# Side-chain chemistry at an antibody interface with a DjlA-type domain

A surface rich in charged and polar groups is difficult to bind, because each group that is buried gives up water and needs a suitable partner in return. The site studied here, on a co-chaperone DjlA N-terminal domain-containing protein from Verrucomicrobiota, posed this problem across several helices and a loop. The binder was an antibody Fv. All structures and effects on binding were computed, and none was measured.

Target sequence: MSFLSFLFPAQPETASDWNQDQREALVDLLYLSIYVDNHISLLEEKKVEEELKRADWDGPTSSILYVQDAVTRGRNAKSDPAYKAEYLNSIANRLDEKKTAALKALDKVLSSDGTDSKEASFLKEVAAAFKL

Starting Fv: VH: DVQLQESGPSLVKPSQTLSLTCSVTGDFRHEGALSWIRKFPGNRLEYMGYVTPKGKANYNPSLKSRISITRDTSKNQYYLDLNSVTTEDTATYYCANDGSLYWGQGTLVTVSA VL: DIVLTQSPATLSVTPGNSVSLSCRASQSVSNQLHWYQQKSHESPRLLIKYAFMKASGIPSRFRGRGRGTRFRLSINSVETEDFGMYFCQQQLRKPMTFGGGTKLEIK

A model of the two together, with the target as the first chain:
């Protein structure tokens, strides 16, 4: 099952309502969440990359390079709380009206493997940064 | 690695259209958007716009009425057209690809009567 | 448009010494700030992306830091090949904009 198909159900008009800044911010959020519990899911990363090749991607940076950079930003956020706070603020601002939808998508992803205490704490942290 | 080369006239008269070509060669595994950026005398840089691999263009609003960025995928070439130029459009013009990771050598275009 | 103000306009340094270049944004650009180097008669070269990430092939003596509205590029132990222009660029808000540059020159 495609990771992005899981987040964007079969309603093409709904999936196309996201602009490029919001798509980038969602990628940033998802790759940040991958490093929350010190595990690396290479299979999930590859599926996200494959879906981004098929998605509308209208930015100046290719989706492949954007994802590679997002991995590095996520790793930095894990070890630097000040950077993490600003990064979450940036993600929130770029998501704009999609913050609630992004949080629901994140909750769905984290719940698919059973939510542990670190994942529940991260969801609360994201909700607080999003003022939700 | 990707290599980019700008080509076109070095002298254009006011009110004419400045037309440049960016030729792209090399490995296209990560084809990104092709951007045009110019450097004015005095070292001021301006981001002019870009065109995505699917042909969707995004332009600096200050240029939107005058600029066109297009591509010909069969030739791996990208084009900049800037209409109604003035001496203020005198600059070195660069093409850049994939988030400005790859840059051409630049071409100086002088707009003069 | 977001204005990026670089300071100083010119920085004279003896090779072997370290320097720090400043870029200030008129409003927050979060971490969406990049640094370019342009030597005489060359094209710009991407040095640092997203405030801190060195581009491929960039020497370890270059380091970026900052967030929001205040950013710095540090060059530890400047080498003769480092002299030239340095530009910051923001990518958060359209149109993407550049700073006015800092010229790094030999003292």
């Amino acid at each position: 099952m495609s990771f992005l198909s899981f987040l964007f159900p079969a309603q093409p008009e709904t999936a196309s309502d996201w602009n490029q800044d919001q798509r980038e911010a969602l990628v940033d959020l998802l790759y940040l969440s991958i490093y929350v519990d010190n595990h690396i899911s290479l299979l999930e990363e590859k599926k996200v990359e494959e879906e981004l090749k098929r998605a509308d991607w209208d930015g100046p940076t290719s989706s492949i390079l954007y994802v590679q950079d997002a991995v590095t930003r996520g790793r930095n956020a894990k070890s630097d709380p000040a950077y993490k706070a600003e990064y979450l603020n940036s993600i929130a601002n770029r998501l704009d009206e999609k913050k609630t939808a992004a949080l629901k998508a994140l909750d769905k992803v984290l719940s698919s493997d059973g939510t542990d205490s670190k994942e529940a704490s991260f969801l609360k942290e994201v909700a607080a940064a999003f003022k939700l | 690695d990707v290599q980019l080369q700008e080509s076109g006239p070095s002298l254009v008269k006011p009110s004419q259209t400045l037309s440049l070509t960016c030729s792209v060669t090399g490995d296209f595994r990560h084809e990104g958007a092709l951007s045009w950026i110019r450097k004015f005398p005095g070292n001021r840089l301006e981001y002019m716009g870009y065109v995505t691999p699917k042909g969707k263009a995004n332009y600096n609003p200050s240029l939107k009425s005058r600029i066109s960025i297009t591509r010909d995928t069969s030739k791996n070439q990208y084009y900049l057209d800037l209409n109604s130029v003035t001496t203020e459009d005198t600059a070195t013009y660069y093409c850049a690809n994939d988030g400005s990771l790859y840059w051409g050598q630049g071409t100086l275009v002088t707009v003069s009567a | 448009d977001i204005v990026l103000t670089q300071s100083p306009a010119t920085l004279s340094v003896t090779p072997g010494n370290s320097v720090s270049l400043s870029c200030r944004a008129s409003q927050s650009v979060s971490n969406q700030l990049h640094w370019y180097q342009q030597k005489s008669h060359e094209s710009p070269r991407l040095l640092i992306k997203y405030a801190f990430m060195k581009a491929s092939g960039i020497p370890s003596r270059f380091r970026g830091r900052g967030r929001g509205t205040r950013f710095r590029l540090s060059i530890n132990s400047v080498e003769t090949e480092d002299f030239g222009m340095y530009f910051c660029q923001q990518q958060l808000r359209k149109p993407m904009t550049f700073g006015g540059g800092t010229k790094l020159e030999i003292k």

The prefixes H: and L: mark the binder's heavy and light chains, and unprefixed residues belong to the target. Numbering is sequential along each chain. Each round was built on the running best, initially the starting Fv.

## Round 1

After L:S30H + L:N31V + L:F52R + L:K94R, the binder showed a predicted gain in affinity and became the running best. In CDR-L2, L:Arg52 kept the phenylalanine's packing against Asn76 and Tyr83 while adding a salt bridge to Asp80. In CDR-L1, L:His30 hydrogen-bonded to Glu86 instead of Ser90, and L:Val31 extended its packing to Tyr87. L:Arg94 paired with Asp21. Charge complementarity plausibly helped, although no substitution was isolated.

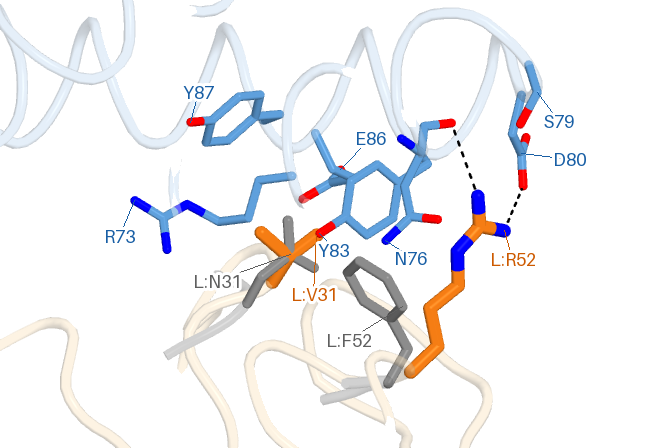
L:F52R and L:N31V near Asp80, Tyr83 and Tyr87, with old side chains gray, new ones orange and target residues blue. Dashes in these pictures mark polar contacts in a single prediction; the text follows the consensus of the predictions, so the two can differ.

## Round 2

With H:K54N + H:D98M + L:H30Y + L:M53S, binding was likely to be far poorer. In CDR-H3, methionine could not reproduce the hydrogen bonds from H:Asp98 to Ser62, and H:Asn54 lost the lysine's bond to the Ala55 backbone. L:Tyr30 gave up the Glu86 hydrogen bond, while L:Ser53 traded methionine's helix packing for a bond to Asn76.

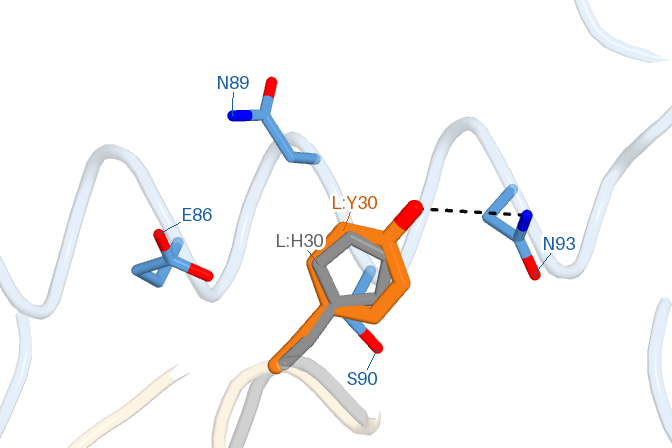
L:H30Y beside Glu86, Asn89, Ser90 and Asn93.

## Round 3

In this binder, H:G99Y + L:V31A + L:Y50R + L:R52S sharply reduced predicted binding. No reliable pose emerged, so the new contacts could not be interpreted. The substitutions removed the arginine paired with Asp80 and the tyrosine lying against Asp69 and Arg73, and enlarged a glycine that had bonded to the Pro60 backbone.

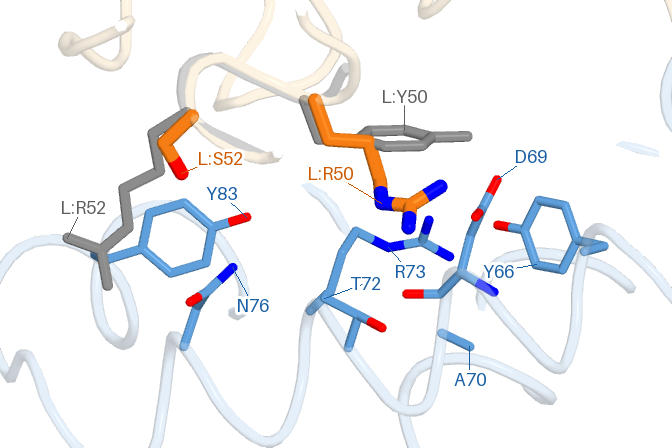
L:Y50R and L:R52S near Asp69, Arg73 and Asn76, with the variant overlaid on the earlier pose.

## Round 4

The H:D98Y + L:K49R + L:Y50N + L:L92Q variant was expected to lose affinity. L:Arg49 preserved the framework salt bridge to Asp69, but L:Asn50 no longer packed against Arg73, and L:Gln92 left Arg94. H:Tyr98 exchanged the Ser62 bonds for contact with Pro60 and Thr61. The pose also shifted, and H:Lys56 lost its pairing with Asp58.

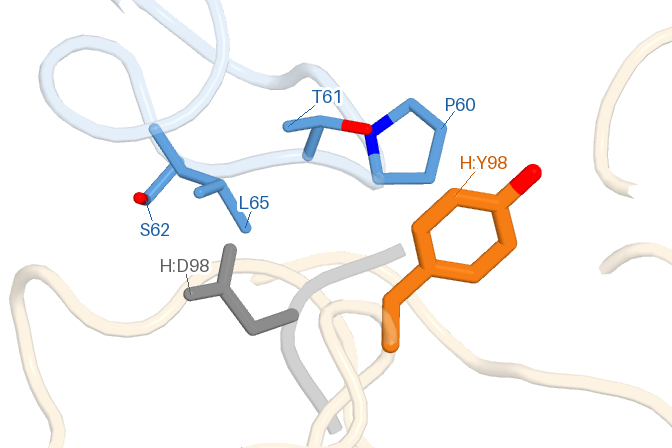
H:D98Y beside Pro60, Thr61 and Ser62.

## Round 5

Variant H:E31S + H:Y50V + L:H30Q + L:R52Q was modelled as a severely compromised binder. In CDR-H2, H:Tyr50 had bonded to the Asp58 backbone and covered Gly59 and Pro60, which valine was apparently too short to reach. Neutral L:Gln52 forfeited the Asp80 salt bridge, and L:Gln30 bonded to Ser90 in place of Glu86.

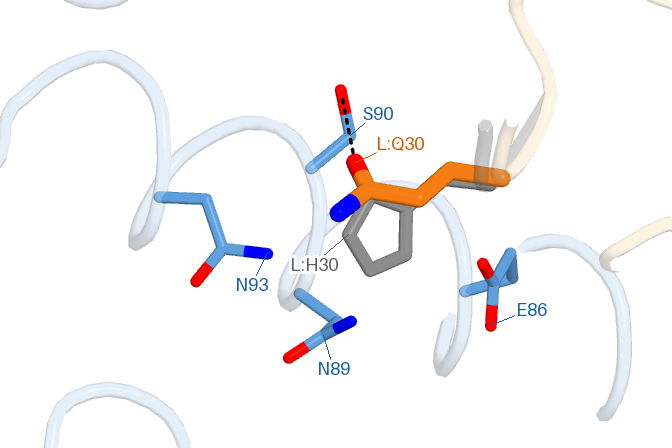
L:H30Q beside Glu86 and Ser90.

## Round 6

According to the prediction, the H:L101Y + L:H30N + L:Q91W + L:R93S variant bound far worse than the running best. L:Asn30 lost the hydrogen bond to Glu86, and L:Ser93 lost that to Asn93. The framework salt bridge between L:Arg67 and Glu86 also disappeared. Packing of L:Trp91 against Pro60 seemingly could not offset these polar losses.

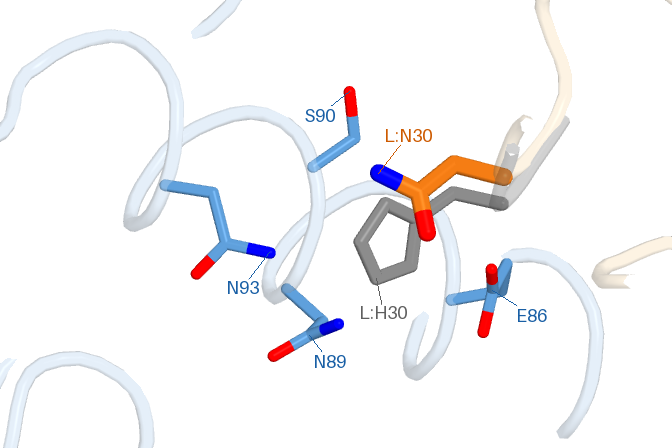
L:H30N beside Glu86, Asn89 and Ser90.

## Round 7

After H:A33G + H:Y50P + H:L101Y + L:Y50L, the binder showed a large predicted loss in affinity. H:Pro50 still met Pro60 but had no hydroxyl to offer the Asp58 backbone, and H:Gly33 lost alanine's packing. L:Leu50 contacted Asp69 and Thr72 but left Arg73. These losses probably outweighed a new hydrogen bond from H:Tyr101 to Asp69.

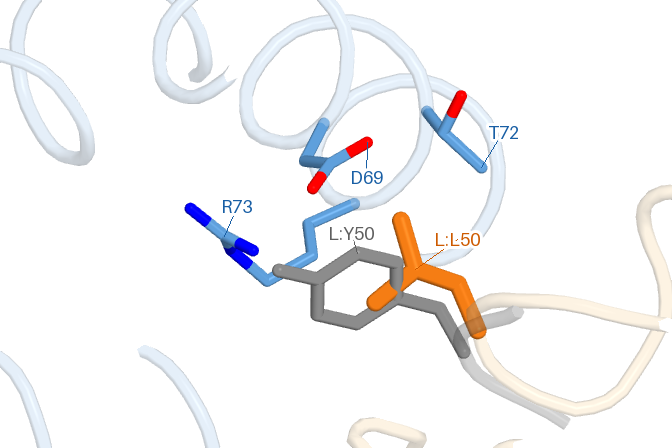
L:Y50L near Asp69, Thr72 and Arg73, with the old binder overlaid on the new pose.

## Round 8

With L:H30Y + L:Q32F + L:M53T + L:L92Y, binding was likely to be better, and this variant became the running best. L:Phe32 gave up a hydrogen bond to Ser90 and packed against Arg94, whose flat guanidinium group suits aromatic partners. In CDR-L3, L:Tyr92 kept leucine's contact with Arg94 and added a hydrogen bond to Asn93. L:Thr53 bonded to Asn76 while retaining Thr72. L:Tyr30 lay along Glu86, Asn89 and Ser90, but its presence in round 2 showed that it did not guarantee a gain.

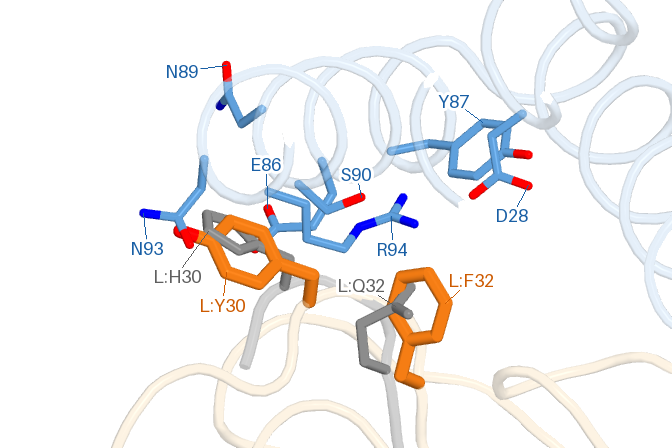
L:H30Y and L:Q32F near Glu86, Ser90 and Arg94.

## Round 9

In this binder, H:D98N + H:G99H + L:Y30F + L:F32Q reduced predicted binding. L:Gln32 only grazed Arg94, and L:Phe30 moved from Asn89 toward Tyr83 and Tyr87. H:Asn98 bonded to Pro60 instead of Ser62, while H:His99 lost the glycine's backbone bond. H:Lys56 also approached Arg23, a potentially repulsive pairing.

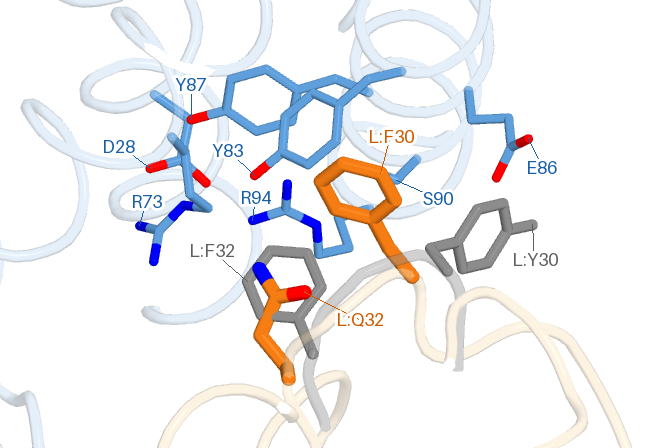
L:Y30F and L:F32Q near Tyr83, Tyr87 and Arg94.

## Round 10

The H:T52L + L:F32L + L:Y92V + L:R93K variant was expected to lose affinity. H:Leu52 maintained contact with Asp58, but L:Leu32 merely brushed Arg94, and L:Val92 engaged neither Arg94 nor Asn93. Short aliphatic groups appeared to be poor replacements for the rings around this arginine.

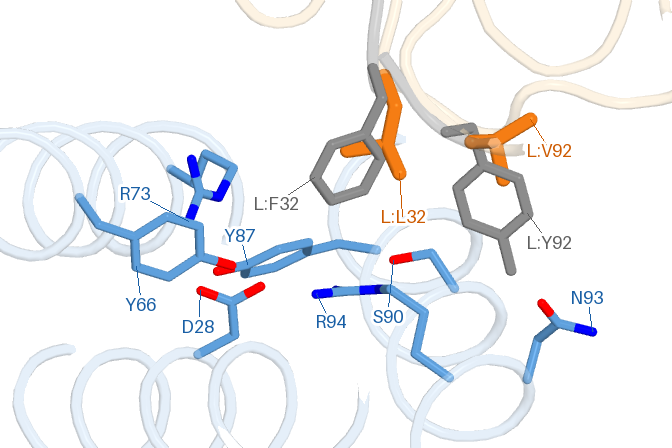
L:F32L and L:Y92V near Asn93 and Arg94.

## Round 11

Variant H:E31V + L:F32L + L:Y50E + L:R52Y was modelled as a much weaker binder. L:Glu50 formed a salt bridge with Arg73 but sat near the like charge of Asp69, to which tyrosine had hydrogen-bonded. Repulsion may have cancelled the benefit. L:Tyr52 retained Tyr83 but lost Asp80, and L:Leu32 again made little contact.

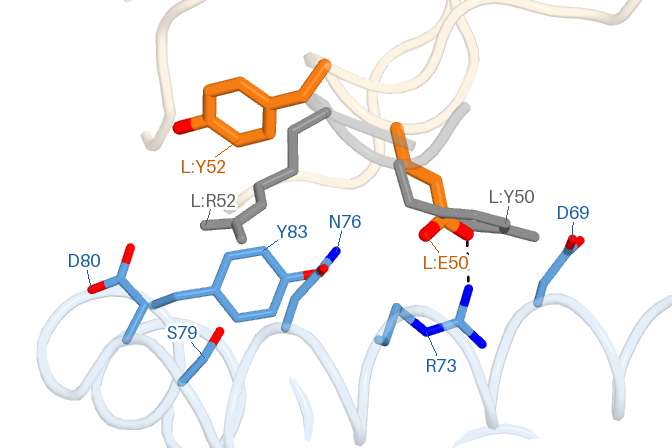
L:Y50E and L:R52Y near Asp69, Arg73 and Asp80.

## Round 12

According to the prediction, the H:Y50N + H:D98N + L:S28Y + L:Y50D variant bound worse than the running best. L:Asp50 paired with Arg73 at the cost of the bonds to Asp69 and Tyr83. Both new asparagines largely disengaged from the Asp58–Ser62 loop, and L:Tyr28 lost serine's hydrogen bond to Glu86.

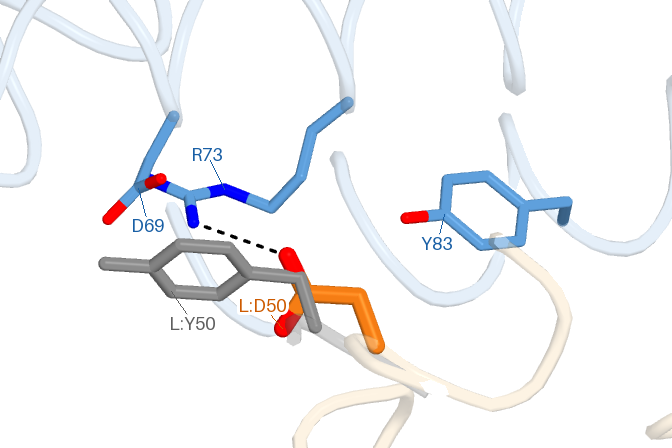
L:Y50D beside Asp69, Arg73 and Tyr83.

## Round 13

After H:Y50T + L:F32L + L:R93K + L:R94F, the binder showed a large predicted loss in affinity. H:Thr50 made no stable contact despite its hydroxyl, suggesting that tyrosine's reach mattered. L:Leu32 again loosened the packing on Arg94. The two replaced CDR-L3 arginines had been only marginally engaged, so contacts said little about their contribution.

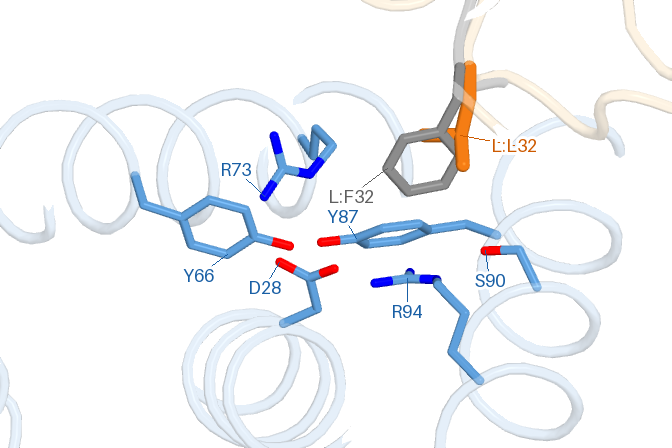
L:F32L near Tyr87, Ser90 and Arg94.

## Round 14

With H:K54N + H:L101D + L:V31P + L:R52L, binding was likely to be poorer. L:Leu52 preserved the nonpolar contact with Tyr83 but lost Asn76 and Asp80. L:Pro31 exchanged Glu86 for Tyr87, and neighbouring L:Tyr30 left Asn89 and Ser90, perhaps because proline reshaped the loop. Both heavy-chain positions were peripheral.

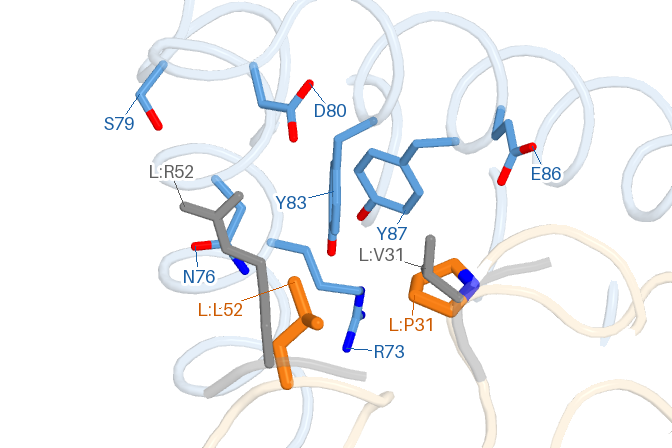
L:V31P and L:R52L near Asp80, Tyr83 and Tyr87.

## Round 15

In this binder, L:F32V + L:R52K + L:Y92W + L:R93Y greatly reduced predicted binding. L:Lys52 conserved the charge yet lost both Asp80 and Tyr83, suggesting that arginine's length and planar head were important. L:Val32 did not reach Arg94. L:Trp92 did, but lacked tyrosine's hydrogen bond to Asn93.

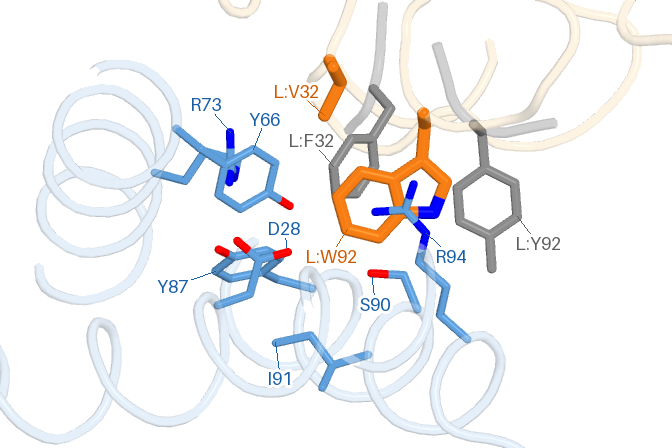
L:Y92W and L:F32V near Ser90 and Arg94.

## Round 16

The H:L101V + L:Y30F + L:F32L + L:Y92W variant was expected to lose affinity. L:Trp92 packed broadly across Ser90, Asn93 and Arg94, again without tyrosine's bond to Asn93. L:Phe30 moved toward Tyr83 and Tyr87 as in round 9, L:Val31 lost Tyr83 and Glu86, and L:Leu32 scarcely met Arg94.

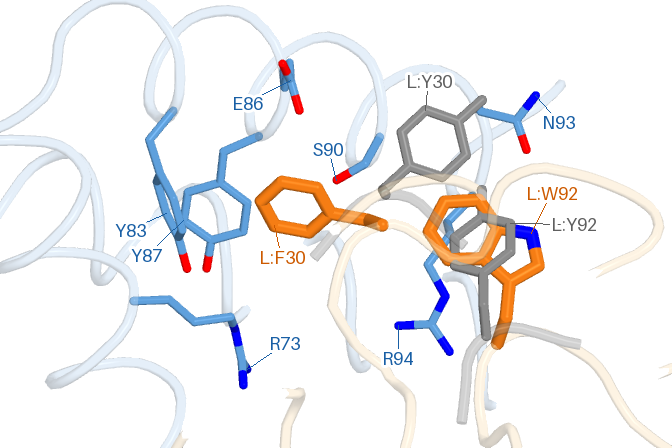
L:Y30F and L:Y92W near Tyr87, Ser90 and Arg94.

## Round 17

Variant H:K54N + H:D98F + L:Y92R + L:R93K was modelled as roughly equivalent to the running best, which was retained. L:Arg92 reproduced both the Asn93 hydrogen bond and the Arg94 packing, so a ring appeared unnecessary there. H:Phe98 traded the Ser62 bonds for packing against Pro60 and Thr61, while H:Tyr50 lost Asp58 and Gly59. The contacts did not fully explain why these losses were tolerated.

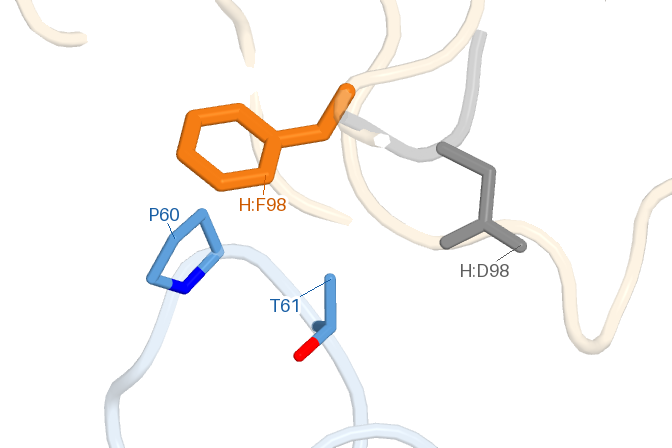
H:D98F beside Pro60 and Thr61, with the old binder overlaid on the new pose.

## Requirements of the site

The best design overall came from round 8. It had a confidently modelled interface and was predicted to bind better than the starting Fv, from which it differed by L:S30Y + L:N31V + L:Q32F + L:F52R + L:M53T + L:L92Y + L:K94R.

Final Fv: VH: DVQLQESGPSLVKPSQTLSLTCSVTGDFRHEGALSWIRKFPGNRLEYMGYVTPKGKANYNPSLKSRISITRDTSKNQYYLDLNSVTTEDTATYYCANDGSLYWGQGTLVTVSA VL: DIVLTQSPATLSVTPGNSVSLSCRASQSVYVFLHWYQQKSHESPRLLIKYARTKASGIPSRFRGRGRGTRFRLSINSVETEDFGMYFCQQQYRRPMTFGGGTKLEIK

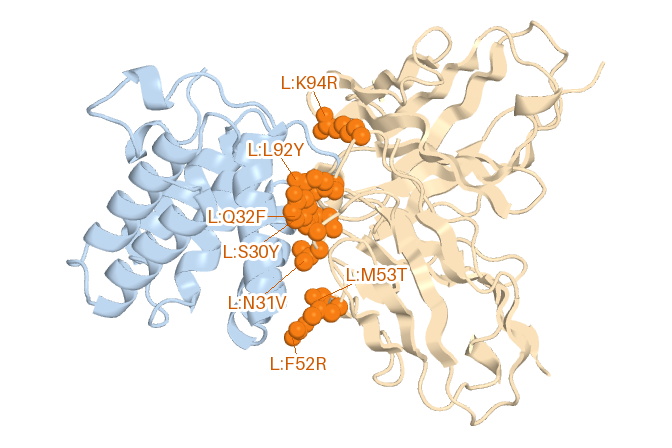
The final complex, with the target pale blue, the binder pale orange and side chains that differ from the start as orange spheres.

Because substitutions always came in groups, individual preferences remained inferences. On the helices, the predictions favored side chains that combined packing with a polar interaction: L:Arg52 at Asp80 and Tyr83, L:Tyr50 across Asp69 and Arg73, and L:Thr53 at Thr72 and Asn76. They also favored aromatic L:Phe32 against Arg94, and a long hydrogen-bond donor, tyrosine or arginine, at L:92 for Asn93. L:Tyr30 and L:Val31 covered the surface around Glu86.

At the target's loop, the favored arrangement placed H:Tyr50 over Gly59 and Pro60, with H:Gly99 against the Pro60 backbone. H:Asp98 bonded to Ser62 but was replaceable in one combination. H:Lys56, L:Lys49 and L:Arg67 supplied positive partners for Asp58, Asp69 and Glu86, respectively.

The predictions argued against smaller residues at H:50 or L:32, charged residues at L:50, and every tested replacement of L:Arg52, even lysine.